# Design review: a nanobody against Virgibacillus RNA 2',3'-cyclic phosphodiesterase

The target was RNA 2',3'-cyclic phosphodiesterase from Virgibacillus.

Target sequence: MNSVPHYFVAIPLPDERKNYFKEIQKVWKKRLPYKQWPHREDLHITLKFLGAVTDSRRKQLEEELSMLENQRAFNISTGGLGYFGKPDRPRVLWGGVEKTDQLQHVYDAVEACAEKVGFQREKRPYKPHITIAKNWIGGADTSVLKEAMESDHRQEEFTVDEVVLFRIHPGHSPKYEVAARYQLKGKGI

Starting nanobody, numbered sequentially along the chain: EVQLQASGGGLVQAGGSLRLSCAASRSLESFPEMGWYRQAPGKQRELVASISRGGITEYPDSVKGRFAISRDNAENTVYLQMNSLKPEDTAVYYCNTYIGPDDEFWGQGTQVTVSS

Predicted structure:
């Protein structure tokens, strides 16, 4: 057991989106040489990776994150495939996430909370995504990946109504444990 | 692809010091976190030090005050300075990085043996 666990803050997916991306994984796992295909229960939209966090710092962080409960729930759309990495070594395959102003605002709020506990703000623009495969072990020919990205992919909306602090259990599947939940306010009319 | 090369292990008497090195194949600025882990025979791998891109360091109580993690961005290398070594520090030491919750890379281990 690690004596200093790793954590990240994320938006969890609803069951329909987990099932959708699980089916995408099933189709493409046979043809795309990624070593790892995350379990459906581990699919998420990362807001901030924190790394190793002691219990004392985690408790302070949880207290700061409670302010997220003042944020309103909002809709986002997910779907489509893309990748991070080099064109001949696409390290991460992801599902697309619409970056709305509301998603950006929640991201900025998480950054502010973490900064109060001593975590550096991310300086790069936020690029929300859902990782569905990682660790490319194929060669430089990525023509099958281009086929996957050009396939017809269904965009669907869901309501973001909570933010979760996840603990990471390396070597497990599923490997993310909910450490805390923060319910957003209902949408107003 | 990320490649990590750990080195600097060896045999040392209790109370002594060692410095481990972990050379990365990419700029360290691309990694939100680098860490050192250890695994003793029959035990689970455990974190002994981490350093964020912003310089936050974390240590478990078992090594706090004795171990220091640092980074040299110009050399793409992370170091673990281990002082006041004890026989219970005997383990294989591994360096790693997380780029995100789904994206981790590990170096090969280097053996540290602390004799009484």

All structures and binding outcomes here were computed predictions, and none was measured.

## 1. p.Arg53Tyr

In the binder's CDR2, Arg53 formed a salt bridge with target Glu122 while lying near the similarly charged target Arg124. With tyrosine in its place, the binder's hold was predicted to loosen relative to the starting design, the first incumbent. The mutant could not be placed reliably on the target. Attraction to Glu122 may have been worth more than relief from Arg124's repulsion.

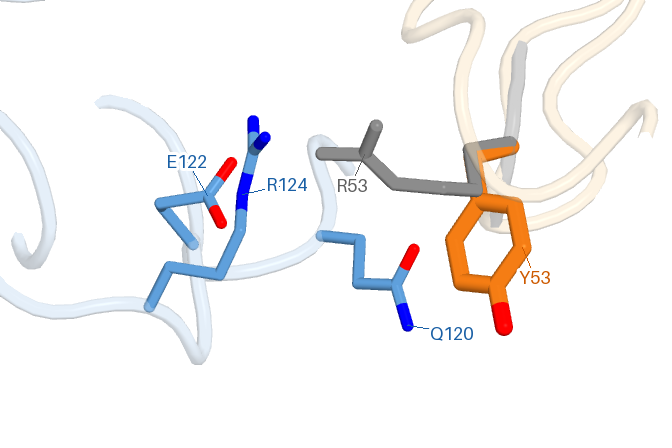
The p.Arg53Tyr mutant is laid onto the earlier design's pose, with the old side chain gray, the new one orange and target Gln120, Glu122 and Arg124 blue. Each close-up shows one of several predicted models, with close polar atoms joined by dashes; the text goes by what most predictions agree on, which may be fewer bonds.

## 2. p.Tyr98Asp

The binder was altered at CDR3 Tyr98, whose ring rested against target His6 and Phe49. Its predicted grip was thereby greatly loosened, and no dependable pose emerged. Aspartate was probably too short to cover these aromatic residues, and its charge costly to bury beside them.

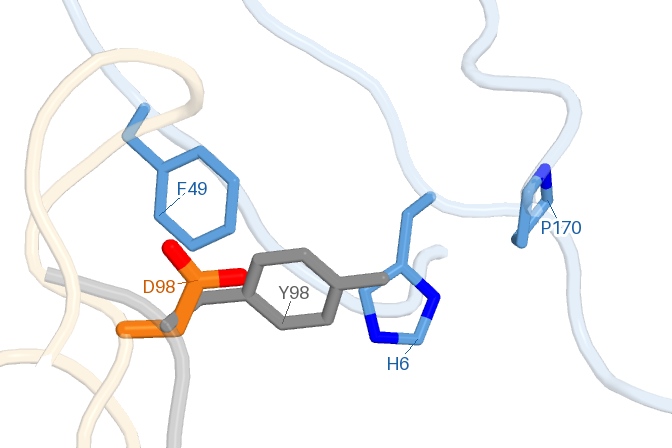
The p.Tyr98Asp edit is shown with target His6, Phe49 and Pro170.

## 3. p.Gly54Pro/p.Tyr59Leu/p.Gly100Thr

In CDR2, the Gly54 backbone hydrogen-bonded to target Gln120 and Tyr59 grazed target Val4, while CDR3 Gly100 brushed target Phe49. This mutant's predicted binding was far weaker than the incumbent's, and its placement was uncertain. Proline lacks an amide hydrogen and restricts the backbone, so it may have disrupted the Gln120 bond, but no edit could be blamed individually.

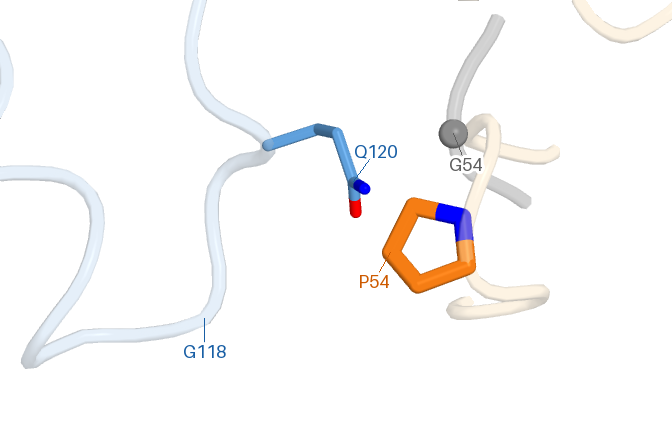
The p.Gly54Pro edit is shown with target Gly118 and Gln120.

## 4. p.Arg26Trp

Arg26, in CDR1, had no lasting contact with the target. With p.Arg26Trp, predicted binding weakened, and the binder found no convincing pose. The contacts did not explain this loss.

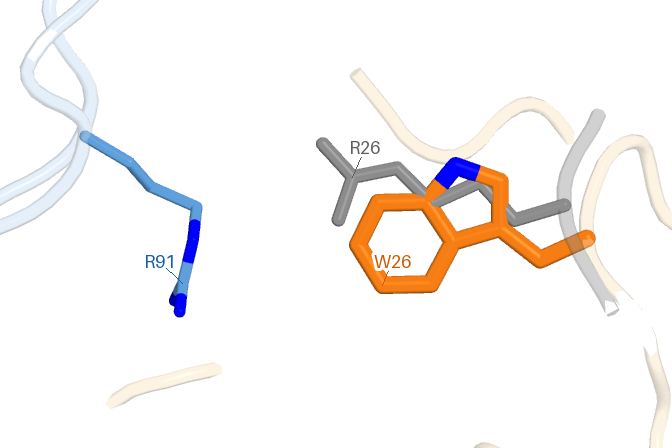
The p.Arg26Trp edit is shown with target Arg91.

## 5. p.Tyr98Arg

This edit replaced the CDR3 ring lying against target His6 and Phe49 with a long, positive side chain. Provided arginine was present, the binder's hold was predicted to tighten, and the mutant became the incumbent.

Arg98 still leaned on Phe49, although hydrogen bonds were lost between binder Glu33 and the target Ala52 backbone, and between the binder Pro101 backbone and target Tyr176. The contacts therefore did not account for the gain. Arginine's long stem could plausibly cover an aromatic surface that aspartate could not.

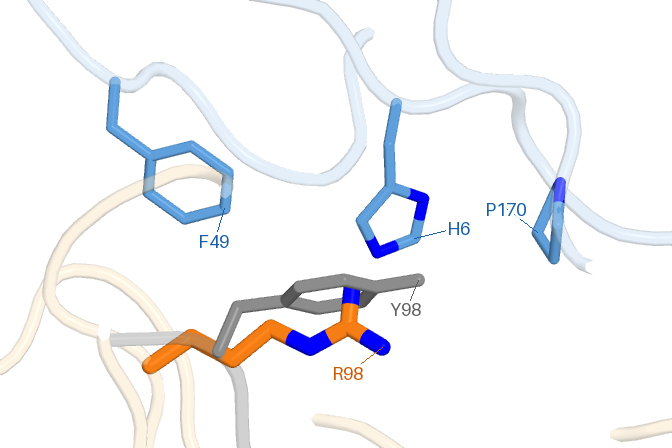
The p.Tyr98Arg edit is shown with target His6, Phe49 and Pro170.

## 6. p.Asp102Thr

The new incumbent was altered at CDR3 Asp102, which sat against target Thr131 and Lys134, formed a salt bridge with that lysine and hydrogen-bonded to target Tyr176. Its modelled grip was thereby loosened.

Thr102 kept the packing and made a backbone hydrogen bond to Lys134, but lacked the salt bridge and the Tyr176 bond. A small hydroxyl seemed a poor substitute for the carboxylate, even though binder Glu33 and Arg53 gained contacts.

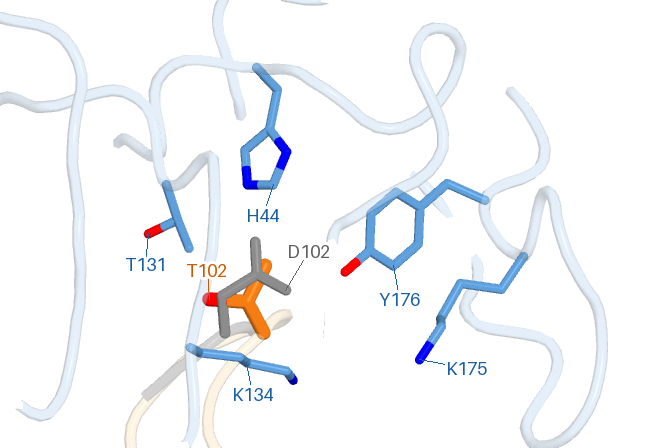
The p.Asp102Thr edit is shown with target His44, Thr131, Lys134, Lys175 and Tyr176.

## 7. p.Glu33Asp/p.Tyr59Ile/p.Phe105Leu

CDR1 Glu33 touched and hydrogen-bonded to target His6, CDR2 Tyr59 had no consistent partner, and CDR3 Phe105 lay against target Arg91. This mutant's computed binding was far weaker than the incumbent's, with no trustworthy pose. The shorter acid may have failed to reach His6, or leucine may have suited Arg91 less than a ring did, but the effects could not be separated.

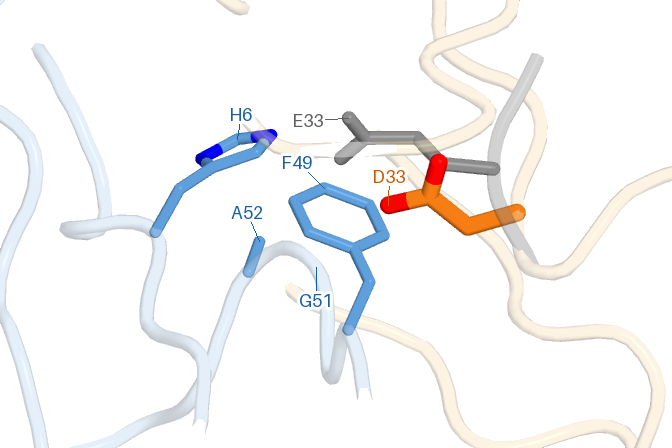
The p.Glu33Asp edit is shown with target His6, Phe49, Gly51 and Ala52.

## 8. p.Pro101Val

Pro101, in CDR3, nestled against target Phe8, Thr46 and Phe49. With p.Pro101Val, predicted binding weakened.

Valine retained the phenylalanines but missed Thr46. Binder Asp102 also lost its bond to target Tyr176, and binder Pro32 left Phe49. Proline's ring probably both fitted this patch and held the neighbouring aspartate in position.

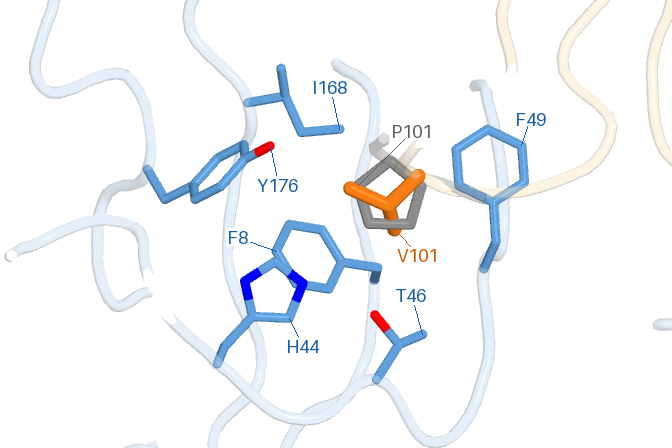
The p.Pro101Val edit is shown with target Phe8, His44, Thr46, Phe49, Ile168 and Tyr176.

## 9. p.Ile99Pro

CDR3 Ile99 rested against target Arg124. With proline present, the binder's hold was predicted to loosen sharply.

Pro99 only skimmed target Phe49, and binder Asp102 lost its salt bridge to target Lys134. That change further along the loop suggested that proline had constrained the CDR3 backbone unfavorably.

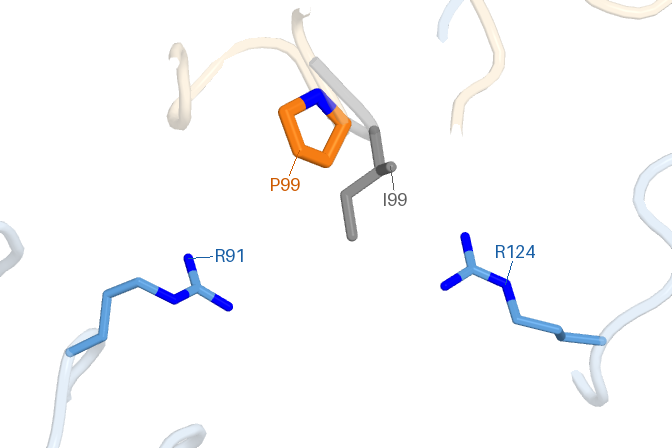
The p.Ile99Pro edit is shown with target Arg91 and Arg124.

## 10. p.Pro101Leu

The binder was given a larger hydrophobic residue where CDR3 Pro101 met target Phe8, Thr46 and Phe49. Its predicted grip loosened as a result.

Leucine kept the phenylalanines, reached target His44 and Ile168, and bonded through its backbone to target Lys134. However, the pose shifted and, as with valine, Thr46 was missed and binder Pro32 left Phe49. Shape and rigidity apparently mattered more here than added hydrophobic surface.

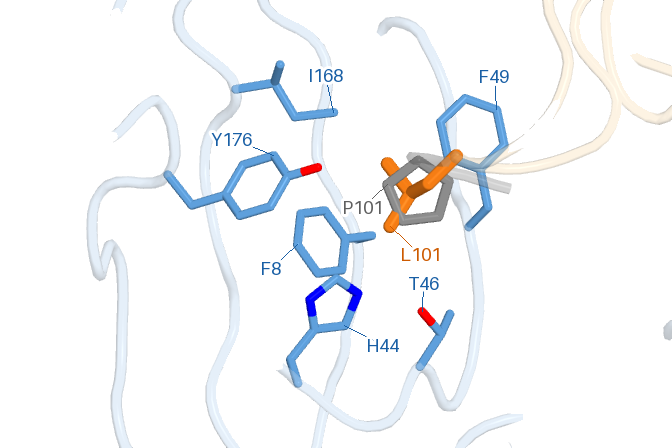
The p.Pro101Leu edit is shown with target Phe8, His44, Thr46, Phe49, Ile168 and Tyr176.

## 11. p.Glu29Ala

CDR1 Glu29 formed a salt bridge with target Lys123. The alanine mutant's predicted binding was on par with the incumbent's, and the edit was not carried forward.

Ala29 made no persistent contact, while binder Glu33 gained contacts with target Gly51 and Ala52, and framework Tyr37 bonded to target His6. Either these compensated or the bridge was worth little, as is common for charge pairs exposed to water.

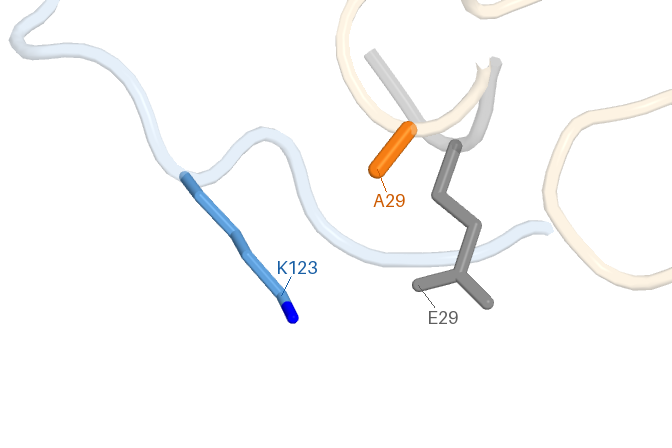
The p.Glu29Ala edit is shown with target Lys123.

## 12. p.Asp102Met

This edit removed the CDR3 acid that touched target Thr131, paired with target Lys134 and bonded to target Tyr176. With methionine, modelled binding weakened greatly.

Met102 spread across those residues and target Pro38 and Asp42, with a backbone bond to Lys134, but made none of the carboxylate's polar interactions. Together with the threonine result, this suggested a need for negative charge that broader packing could not meet.

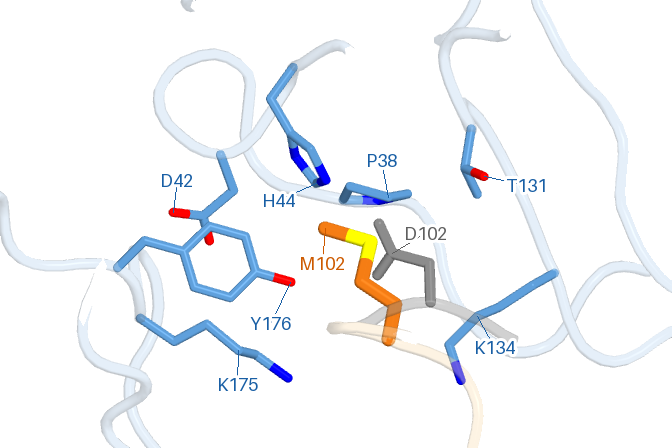
The p.Asp102Met edit is shown with target Pro38, Asp42, His44, Thr131, Lys134, Lys175 and Tyr176.

## 13. p.Gly100Asn

CDR3 Gly100 made only glancing contact with target Phe49. Once asparagine was present, the binder's hold was predicted to loosen.

Asn100 merely brushed target Phe49 and His129. Elsewhere some contacts formed, but binder Glu33 no longer lay against target His6. The contacts gave no clear explanation, though glycine may have allowed a turn that larger residues strained.

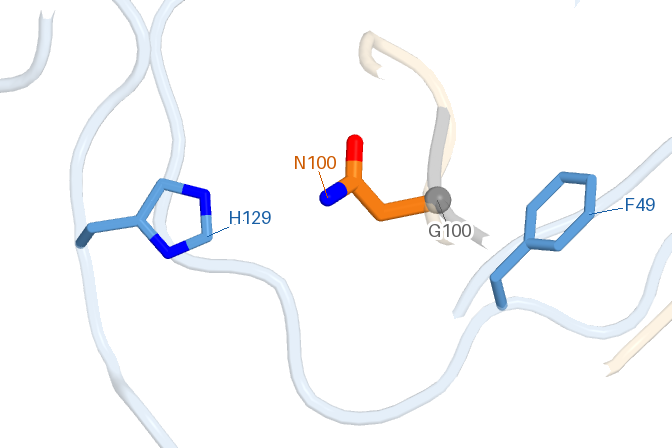
The p.Gly100Asn edit is shown with target Phe49 and His129.

## 14. p.Pro32Leu/p.Ile99Tyr/p.Asp103Glu

The binder was altered at CDR1 Pro32, which touched target Phe49, and at CDR3 Ile99 and Asp103, which respectively lay against target Arg124 and formed a salt bridge with target Arg91. Its predicted grip was thereby tightened, and this mutant became the incumbent.

In a shifted pose, Leu32 stayed on Phe49 and Tyr99 met Arg91. Glu103 kept the salt bridge while also packing against Arg91 and target Val92. Binder Glu33 gained contacts with target Phe49, Gly51 and Ala52, although binder Asp102 lost its bridge to target Lys134. Flanking Arg91 with an aromatic ring and a longer acid may have helped, but no edit was tested alone.

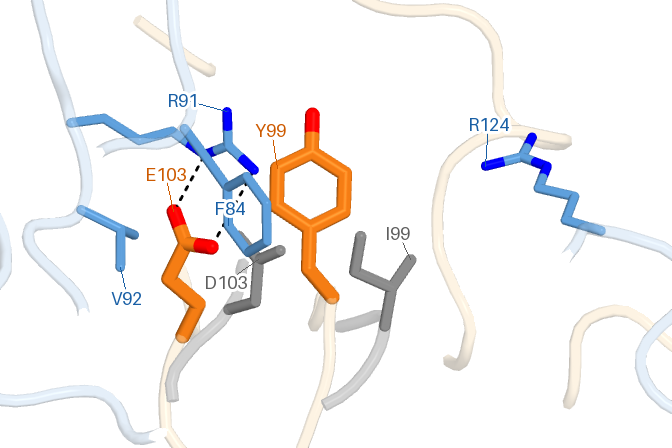
The p.Asp103Glu and p.Ile99Tyr edits are shown with target Phe84, Arg91, Val92 and Arg124.

## 15. p.Ile56Gln

CDR2 Ile56 lay against target Phe119. The glutamine mutant's predicted binding was stronger than the incumbent's, and the edit was kept.

Gln56 only grazed target Arg57, and framework Pro60 lost contact with target Val4. These changes did not explain the gain, although a polar amide may have suited a partly exposed position better than isoleucine.

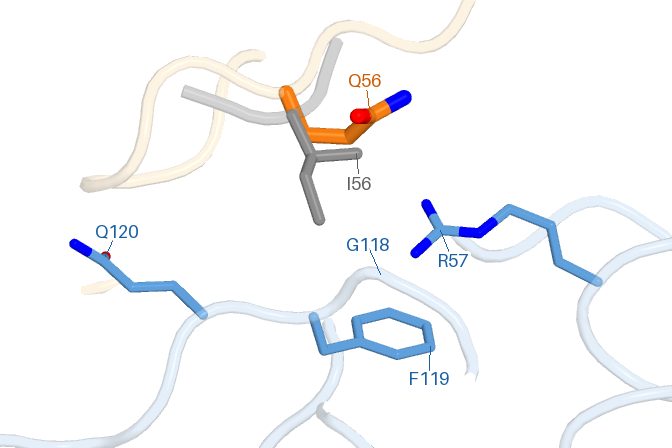
The p.Ile56Gln edit is shown with target Arg57, Gly118, Phe119 and Gln120.

## The final design

The best design carried p.Pro32Leu/p.Ile56Gln/p.Tyr98Arg/p.Ile99Tyr/p.Asp103Glu. It was predicted to bind far better than the start, through a confidently modelled interface.

Final sequence: EVQLQASGGGLVQAGGSLRLSCAASRSLESFLEMGWYRQAPGKQRELVASISRGGQTEYPDSVKGRFAISRDNAENTVYLQMNSLKPEDTAVYYCNTRYGPDEEFWGQGTQVTVSS

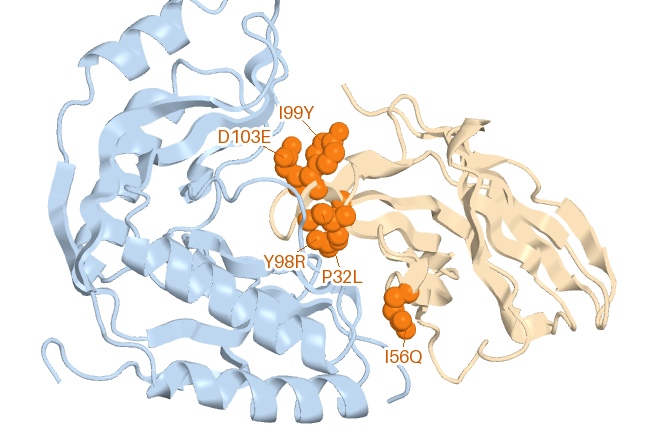
The whole final complex is shown with the target pale blue, the binder pale orange and the side chains that differ from the start as orange spheres.

## What the predictions favored

The predictions favored a CDR3 that kept its shape, with glycine at 100, proline at 101 against target Phe8, Thr46 and Phe49, and aspartate at 102 beside target Thr131, Lys134 and Tyr176. The aspartate's bond to Tyr176 survived in the final design, whereas its salt bridge did not. Binder position 98 suited a large side chain over target His6 and Phe49, with arginine ahead of tyrosine. Binder Tyr99 and Glu103 around target Arg91, with binder Leu32 on Phe49, were supported only as a set.

Elsewhere, binder Glu33 engaged target His6 and the Ala52 backbone. In CDR2, Arg53 paired with target Glu122, Gly54 bonded to target Gln120, and the never-edited Glu58 paired with target Arg57. Glutamine was preferred to isoleucine at binder position 56, and the acid at 29 appeared dispensable.

The predictions disfavored aspartate at binder position 98, proline at 99 and methionine at 102 most strongly among single edits. They also disfavored aromatic replacements at 26 and 53, asparagine at 100, valine or leucine at 101, and threonine at 102. Extra contacts alone were a poor guide, and loop shape and well-matched polar groups appeared to count for more.